A binder for this site has to solve two chemical problems at once: covering greasy side chains on the target's strands and helices, and satisfying the charges and exposed backbone groups beside them. The target is a virulence factor from Pseudomonadota, possibly a single domain of it, and the binder is a helical miniprotein of 93 residues. All structures and binding changes here come from a computational model that judges predicted interfaces, and none is measured.

Target sequence: MDRTLIVFDMDTHCLEQRYHNSSWRNAYADIQRVLKQYGFTNIQGTVYLSEIGIKQAHGTLALQDVAARFEWFASCASNIQFYELKDDFNAQFIVEGVQRARQRFNQAIEDLRIELLDAGLPETKVEEIISKRKFSLQYAQENKMLPE

Starting binder: SSEEAELIALLLEIAVYFLDAGMAGLPLEEYKEMYEIAKPLKKLAEELKAKYERKVEESGDPEILRLFVAAIVAEHSFNQFLNIARNEIRKHQ

This is the structural model for those sequences.
Amino acid sequence: MDRTLIVFDMDTHCLEQRYHNSSWRNAYADIQRVLKQYGFTNIQGTVYLSEIGIKQAHGTLALQDVAARFEWFASCASNIQFYELKDDFNAQFIVEGVQRARQRFNQAIEDLRIELLDAGLPETKVEEIISKRKFSLQYAQENKMLPE
Amino acid sequence: SSEEAELIALLLEIAVYFLDAGMAGLPLEEYKEMYEIAKPLKKLAEELKAKYERKVEESGDPEILRLFVAAIVAEHSFNQFLNIARNEIRKHQ
Repeated sequence: MDRTLIVFDMDTHCLEQRYHNSSWRNAYADIQRVLKQYGFTNIQGTVYLSEIGIKQAHGTLALQDVAARFEWFASCASNIQFYELKDDFNAQFIVEGVQRARQRFNQAIEDLRIELLDAGLPETKVEEIISKRKFSLQYAQENKMLPE
Repeated sequence: SSEEAELIALLLEIAVYFLDAGMAGLPLEEYKEMYEIAKPLKKLAEELKAKYERKVEESGDPEILRLFVAAIVAEHSFNQFLNIARNEIRKHQ
């Protein structure tokens, strides 16, 4: 049983100009919601992995649906590639890699916090610096939680 | 080899970190610094992707396939970061 991997590029300059508001990073969440309905899970960025038994033809239909819903997709996406992954390929190795990278980032942020406090900066200034570096909260606010 | 497997895993971890940070938003100077770091790393991931694409054609080894997919994800994640960073840097020139 095979899986399908979808990989494509997204031109962020194009998205800034053609997305319907200034929160153009929401385009990635929009794509993710549609592709999930076709059995594709986002691994990272614009890379998607299907459930077992989903073929390239299903990926083509999924991307056609994305293009039909979002007029910016055809203009801003490019270099769409499909890879057929044979047998019982397990994405757990990739998912764990992504999780470890995020854990390392969170650890680095906490290490920075400790360093700044040890240097004598007031807690309020430390939190200001950390909040500028704490991408997960900003990402969620910009891409998923703030209505237009 | 195990050395290349570790290299691919490291590239994947760095690429994920770069893209997540770029997607969340960075100060301009961090975009500039990370852009210069990501360029050669993207090139390396691209070379490993091409190498393992050929190896997958020659072998049914599941480990080779896993490494190929990891290289795809790493190369693509760096490429997306570079696109974001390039746009942000251009806006301030």

The binder initially meets the target mainly through its first and third helices. Each candidate makes replacements in the parent, meaning the best binder so far, and is compared with it.

Candidate 1 carries Ile72Val and Asn87Gln, and predicted affinity falls sharply. In the parent, Ile72 rests against the target's Leu5 and Tyr83, while Asn87 lies against its His13 and hydrogen-bonds to its Glu16. A shorter hydrophobe or a longer amide could spoil these fits, but the model cannot place this candidate reliably, so the cause stays open.

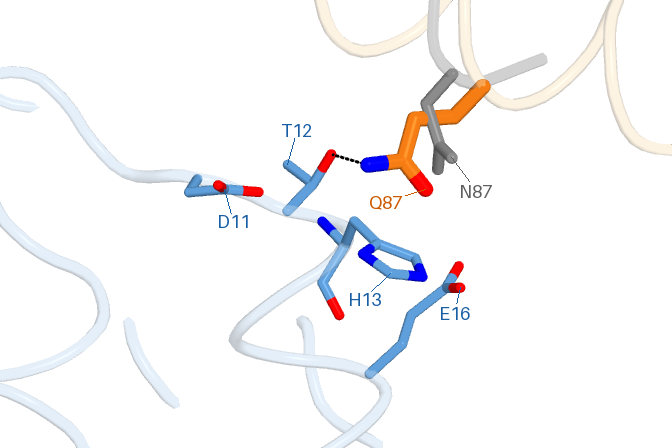
Asn87Gln near target Thr12, His13 and Glu16, with the old side chain gray, the new one orange and target residues blue. Throughout, dashed lines are the polar contacts of just the one model drawn; some don't hold up in repeat predictions, and the text doesn't count them.

With Lys49Asp and Leu65Phe in candidate 2, modelled association deteriorates greatly. Lys49 only grazes the target's Gln81 and Tyr83, and Leu65 leans on its Phe89. One replacement reverses a charge and the other adds bulk, but no dependable complex shows which matters.

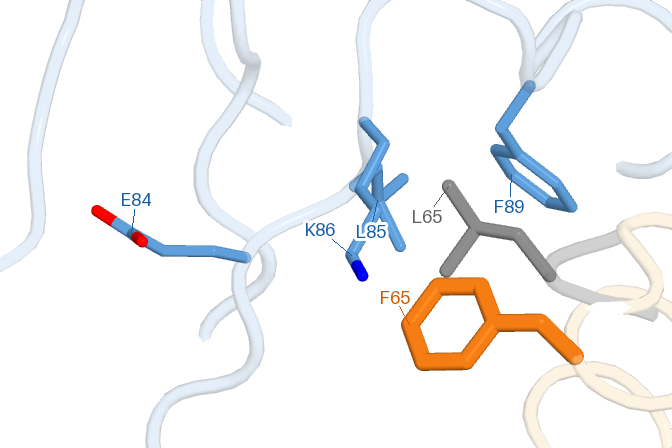
Leu65Phe near target Leu85 and Phe89.

For candidate 3, Glu13Asp and Arg90Tyr bring a computed loss in complex formation. The parent's Glu13 forms salt bridges with target Arg100 and Arg104, and its Arg90 hydrogen-bonds to target His13. Aspartate may be too short to reach the arginines, though the binding geometry is again uncertain.

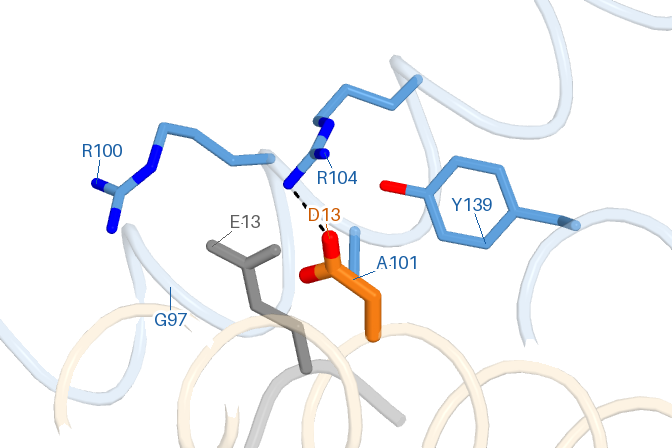
Glu13Asp near target Arg100, Ala101 and Arg104.

Ala24Glu and Gln80Ile, in candidate 4, reduce predicted engagement with the target. Ala24 has no lasting contact, whereas Gln80 hydrogen-bonds to the backbone of target Met10. An isoleucine side chain cannot make that bond, a plausible cost that remains unconfirmed without a trustworthy pose.

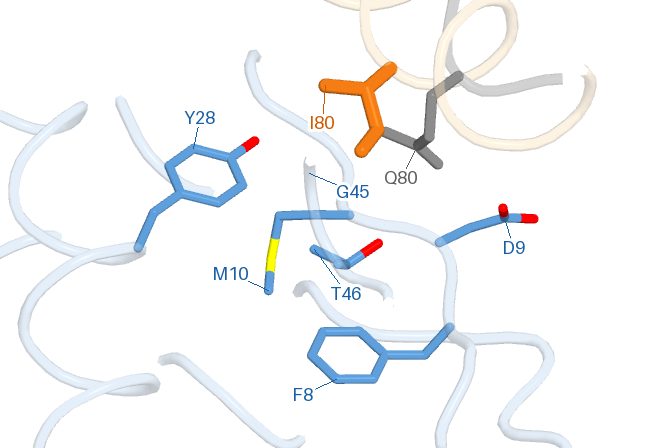
Gln80Ile near target Asp9, Met10 and Thr46.

Candidate 5 carries Ala15Gly and Val16Ala, and predicted affinity rises sharply. Position 15 stays out of contact. Val16 lay against target Gln44, Val98 and Ala101; the smaller alanine keeps Val98 and makes a backbone hydrogen bond with Gln44. The binder repositions, bringing Leu12 and Ala70 onto target Ile94 while giving up some contacts of His76 and Asn87. Less bulk may let the first helix sit closer, although neither replacement is tested alone. This becomes the parent.

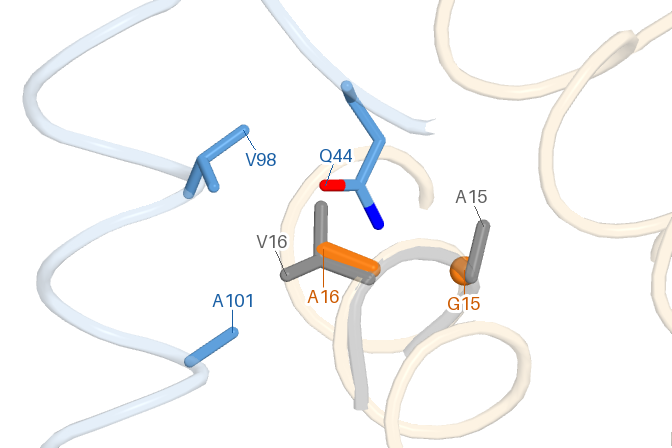
Val16Ala and Ala15Gly near target Gln44, Val98 and Ala101.

With Tyr17Val and Ala24Arg in candidate 6, modelled association weakens. Val17 keeps the tyrosine's contact with target Phe105 and adds Ala101, while Arg24, like the alanine, only brushes the target. The binder moves, taking Val73 off target Ile43 and putting Glu6 near the like-charged target Glu115. That repulsion, or the loss of a broad aromatic surface, may contribute.

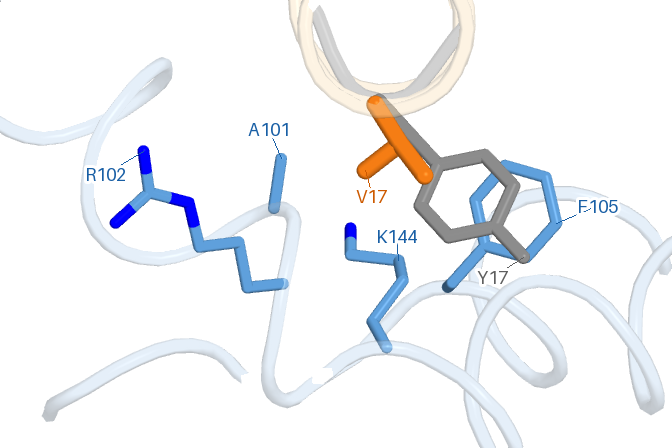
Tyr17Val near target Ala101, Arg102 and Phe105, with the old binder laid onto the new pose.

In candidate 7, Leu12Met and Asn87Gln cause a large computed loss in complex formation. Methionine still touches target Ile94, and Gln87 even adds hydrogen bonds to target Thr12 and the His13 backbone. Binder Ala70 leaves Ile94, but the contacts hardly explain so large a drop. Both candidates containing Gln87 fare badly, each with another replacement present.

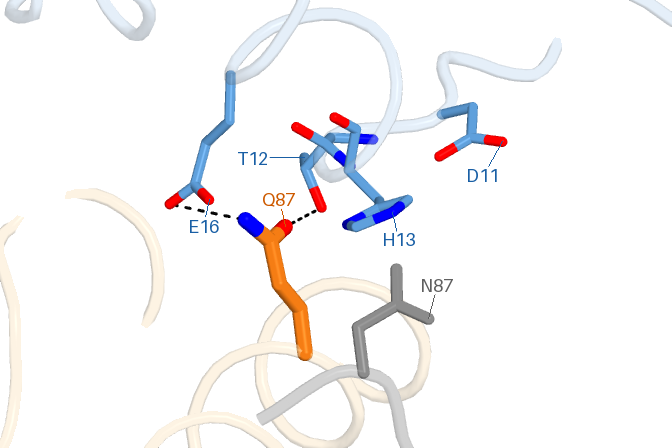
Asn87Gln near target Asp11, Thr12, His13 and Glu16.

Ala9Glu and Ala70His, in candidate 8, lower predicted engagement. Both alanines sat against target Phe93, with Ala70 also touching Ile94. Glu9 loses contact, and His70 meets target Gly97 instead. As the binder shifts, its Glu13 loses the salt bridge to target Arg100. This hydrophobic patch probably leaves little room for larger, polar groups.

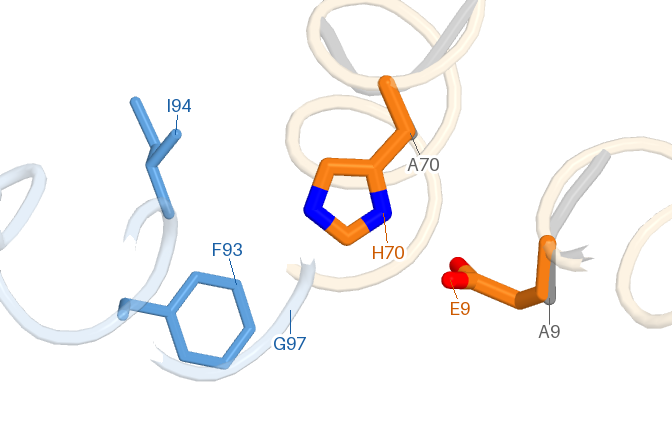
Ala70His and Ala9Glu near target Phe93, Ile94 and Gly97, with the old binder laid onto the new pose.

Candidate 9 carries Ala16Leu and Phe68Ser, and predicted affinity drops steeply. No reliable complex emerges. Leucine may crowd the space by target Gln44 and Val98, consistent with alanine faring better than valine there. However, serine also removes the ring that rested on target Tyr83.

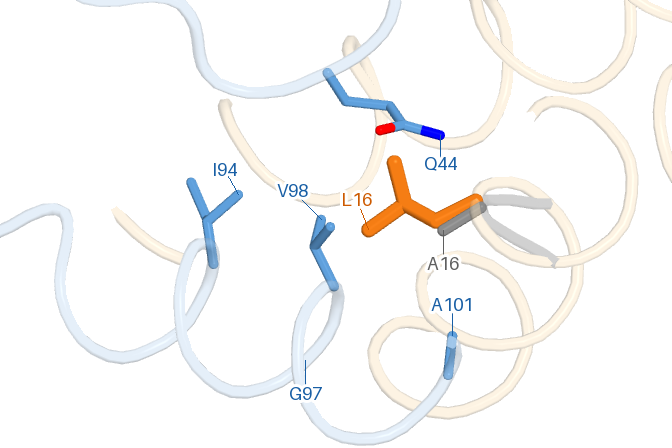
Ala16Leu near target Gln44, Val98 and Ala101, with the variant laid onto the earlier design's pose.

With Ala24Glu and Arg66Asp in candidate 10, modelled association deteriorates markedly. Glu24 finds no stable partner. Arg66 lay against target Phe89, whereas the short aspartate hydrogen-bonds to the backbone of target Asn90. Binder Leu65 also leaves Phe89, and Ala70 leaves target Ile94. New contacts with target Phe135 and Met145 apparently do not repay this lost hydrophobic cover.

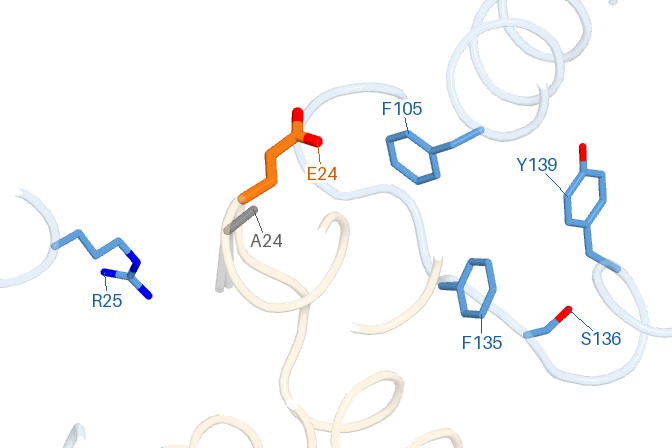
Ala24Glu near target Arg25, Phe135 and Ser136.

For candidate 11, Ala24Glu and His76Asn bring a computed gain in complex formation. Glu24 now forms a salt bridge with target Lys134. His76 touched target Val7, Thr46 and Val47 and bonded to the Thr46 backbone. Asn76 gives up Val7 but adds hydrogen bonds to the Phe8 backbone and the Thr46 side chain. A compact amide, both donor and acceptor, seems suited to these loops. Since Glu24 also appears in losing candidates, Asn76 is the likelier contributor, though it is not isolated. Both pass into the new parent.

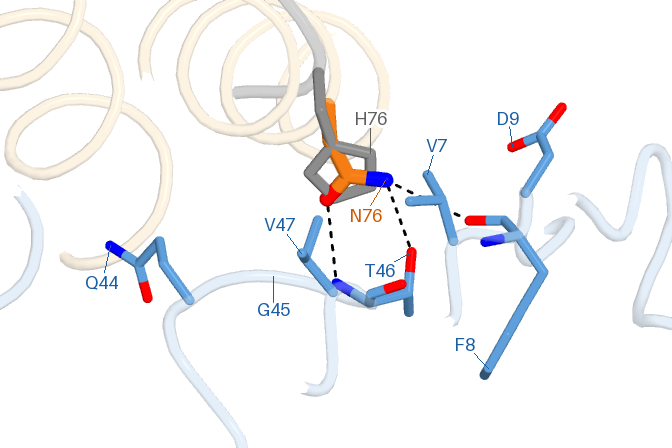
His76Asn near target Val7, Phe8, Thr46 and Val47.

Asn76Ala and Arg90Lys, in candidate 12, greatly reduce predicted engagement. Alanine loses the asparagine's hydrogen bonds and only skims target Val7 and Val47. Lysine fails to hold the arginine's contact with target His13, and the binder shifts. Smallness alone appears insufficient at position 76, although either replacement could drive the loss.

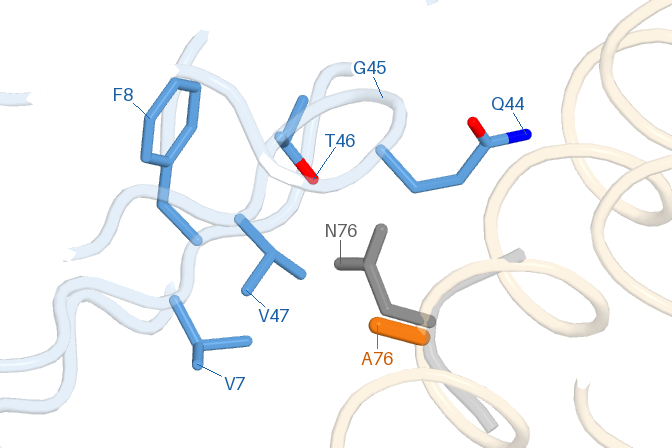
Asn76Ala near target Val7, Phe8, Thr46 and Val47.

Candidate 13 carries Ile14Val and Met34Ile, and predicted affinity stays about level. Val14 keeps target Met145 but lets go of Leu146, and Ile34 touches target Phe135 as methionine did. These contacts seem to tolerate modest changes in hydrophobic shape. The parent is retained.

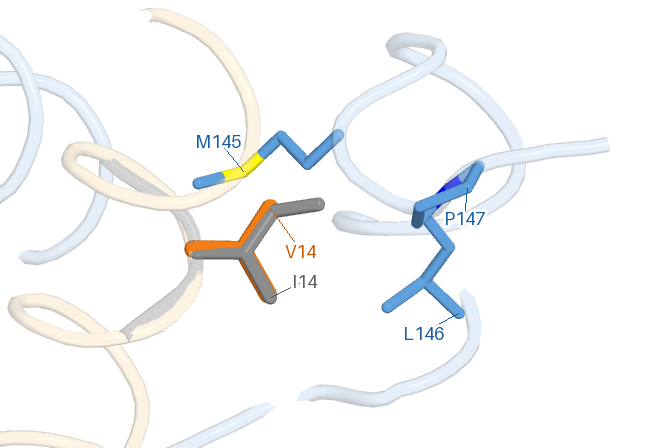
Ile14Val near target Met145, Leu146 and Pro147.

With Glu6Lys and Lys91Gln in candidate 14, modelled association improves. Glu6 had no persistent contact, while Lys6 lies against target Glu115, a better match of charges even without a salt bridge. Gln91 trades the lysine's salt bridge to target Glu16 for a hydrogen bond. Binder Leu10 gains target Ala108, Asp111 and Leu112, as Ile14 and Phe18 leave the target's tail. The new helix packing may explain the gain, but credit cannot be divided. This becomes the parent.

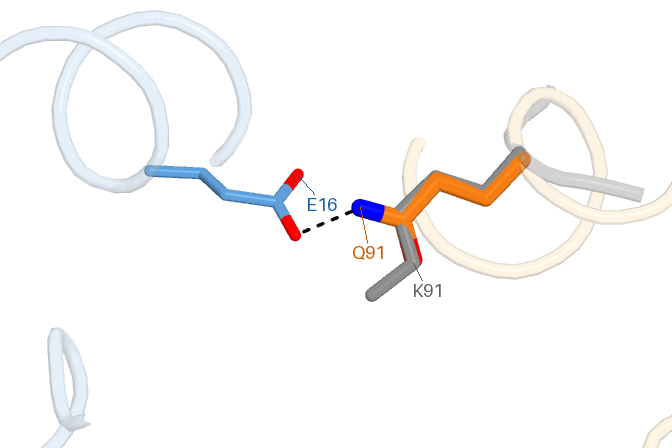
Lys91Gln near target Glu16, with the old binder laid onto the new pose.

In candidate 15, Gln80Asn and Asn87Asp produce a computed loss in complex formation. The shorter Asn80 bonds to target Thr46 instead of the Met10 backbone. Asp87 keeps target Thr12 and His13, but sets a negative charge beside Glu16, where asparagine made a hydrogen bond. Both changes plausibly cost something, and binder Lys6 also loses target Glu115.

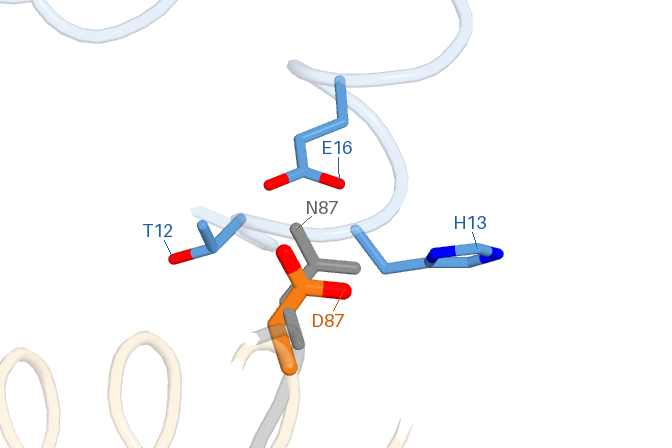
Asn87Asp near target Thr12, His13 and Glu16.

Met23Leu and Leu26Phe, in candidate 16, reduce predicted engagement. Leu23 preserves the backbone hydrogen bond with target Arg25 and the contact with Tyr28, but no longer nestles against Arg25. Phe26 loses the leucine's contact with target Tyr139, and binder Gly22 loses its backbone bond with Arg25. Side-chain shape seems to matter around this turn.

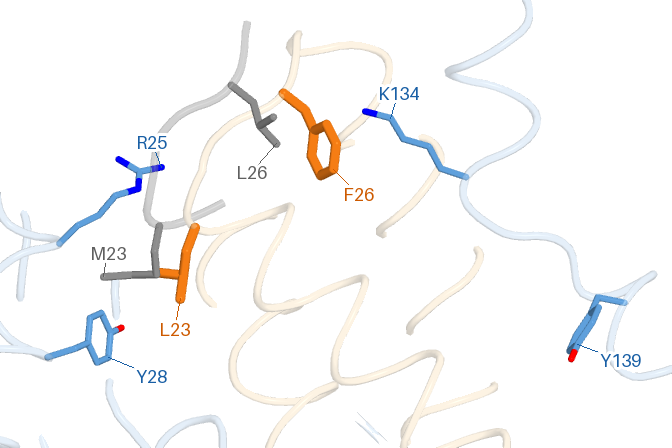
Met23Leu and Leu26Phe near target Arg25, Tyr28 and Tyr139.

The best design overall is candidate 14, which combines Glu6Lys, Ala15Gly, Val16Ala, Ala24Glu, His76Asn and Lys91Gln. It is predicted to bind far better than the starting binder, with a confidently modelled interface.

Final binder: SSEEAKLIALLLEIGAYFLDAGMEGLPLEEYKEMYEIAKPLKKLAEELKAKYERKVEESGDPEILRLFVAAIVAENSFNQFLNIARNEIRQHQ

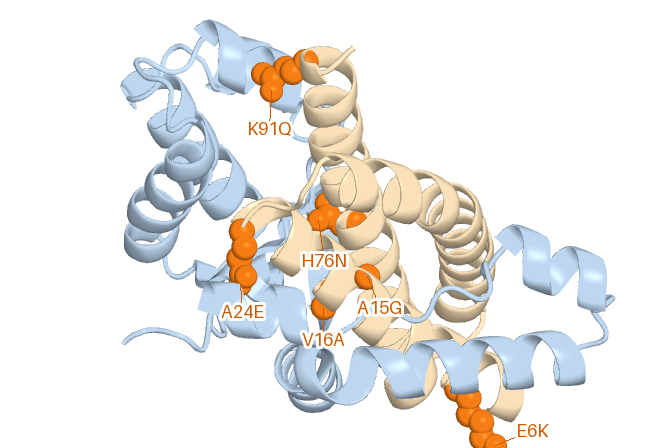
The whole final complex, with the target pale blue, the binder pale orange and side chains that differ from the start as orange spheres.

Because replacements come in pairs, the preferences at single positions remain inferences. On the binder's first helix, the predictions favor small residues at 9 and 16, against target Phe93 and Val98, and a glutamate at 13 that reaches target Arg100 and Arg104. They also favor keeping Tyr17 against target Phe105, Leu10 against target Leu112 and Lys6 beside target Glu115. At the following turn, Met23 and Leu26 suit the target's Arg25, Tyr28 and Tyr139.

On the third helix, the predictions favor hydrophobic cover from Leu65, Phe68, Val69, Ala70 and Ile72, helped by the long Arg66, over the target's Leu5, Tyr83, Phe89, Phe93 and Ile94. Farther along, they favor hydrogen-bonding side chains of the appropriate length: Asn76 for the target's Phe8 backbone and Thr46, Gln80 for its Met10 backbone, and Asn87, Arg90 and Gln91 for its His13 and Glu16. They disfavor bulk at the closely fitted alanines, acids near target Glu16 or Glu115, the removal of polar partners from the target's loops, and trading hydrophobic cover for an extra hydrogen bond.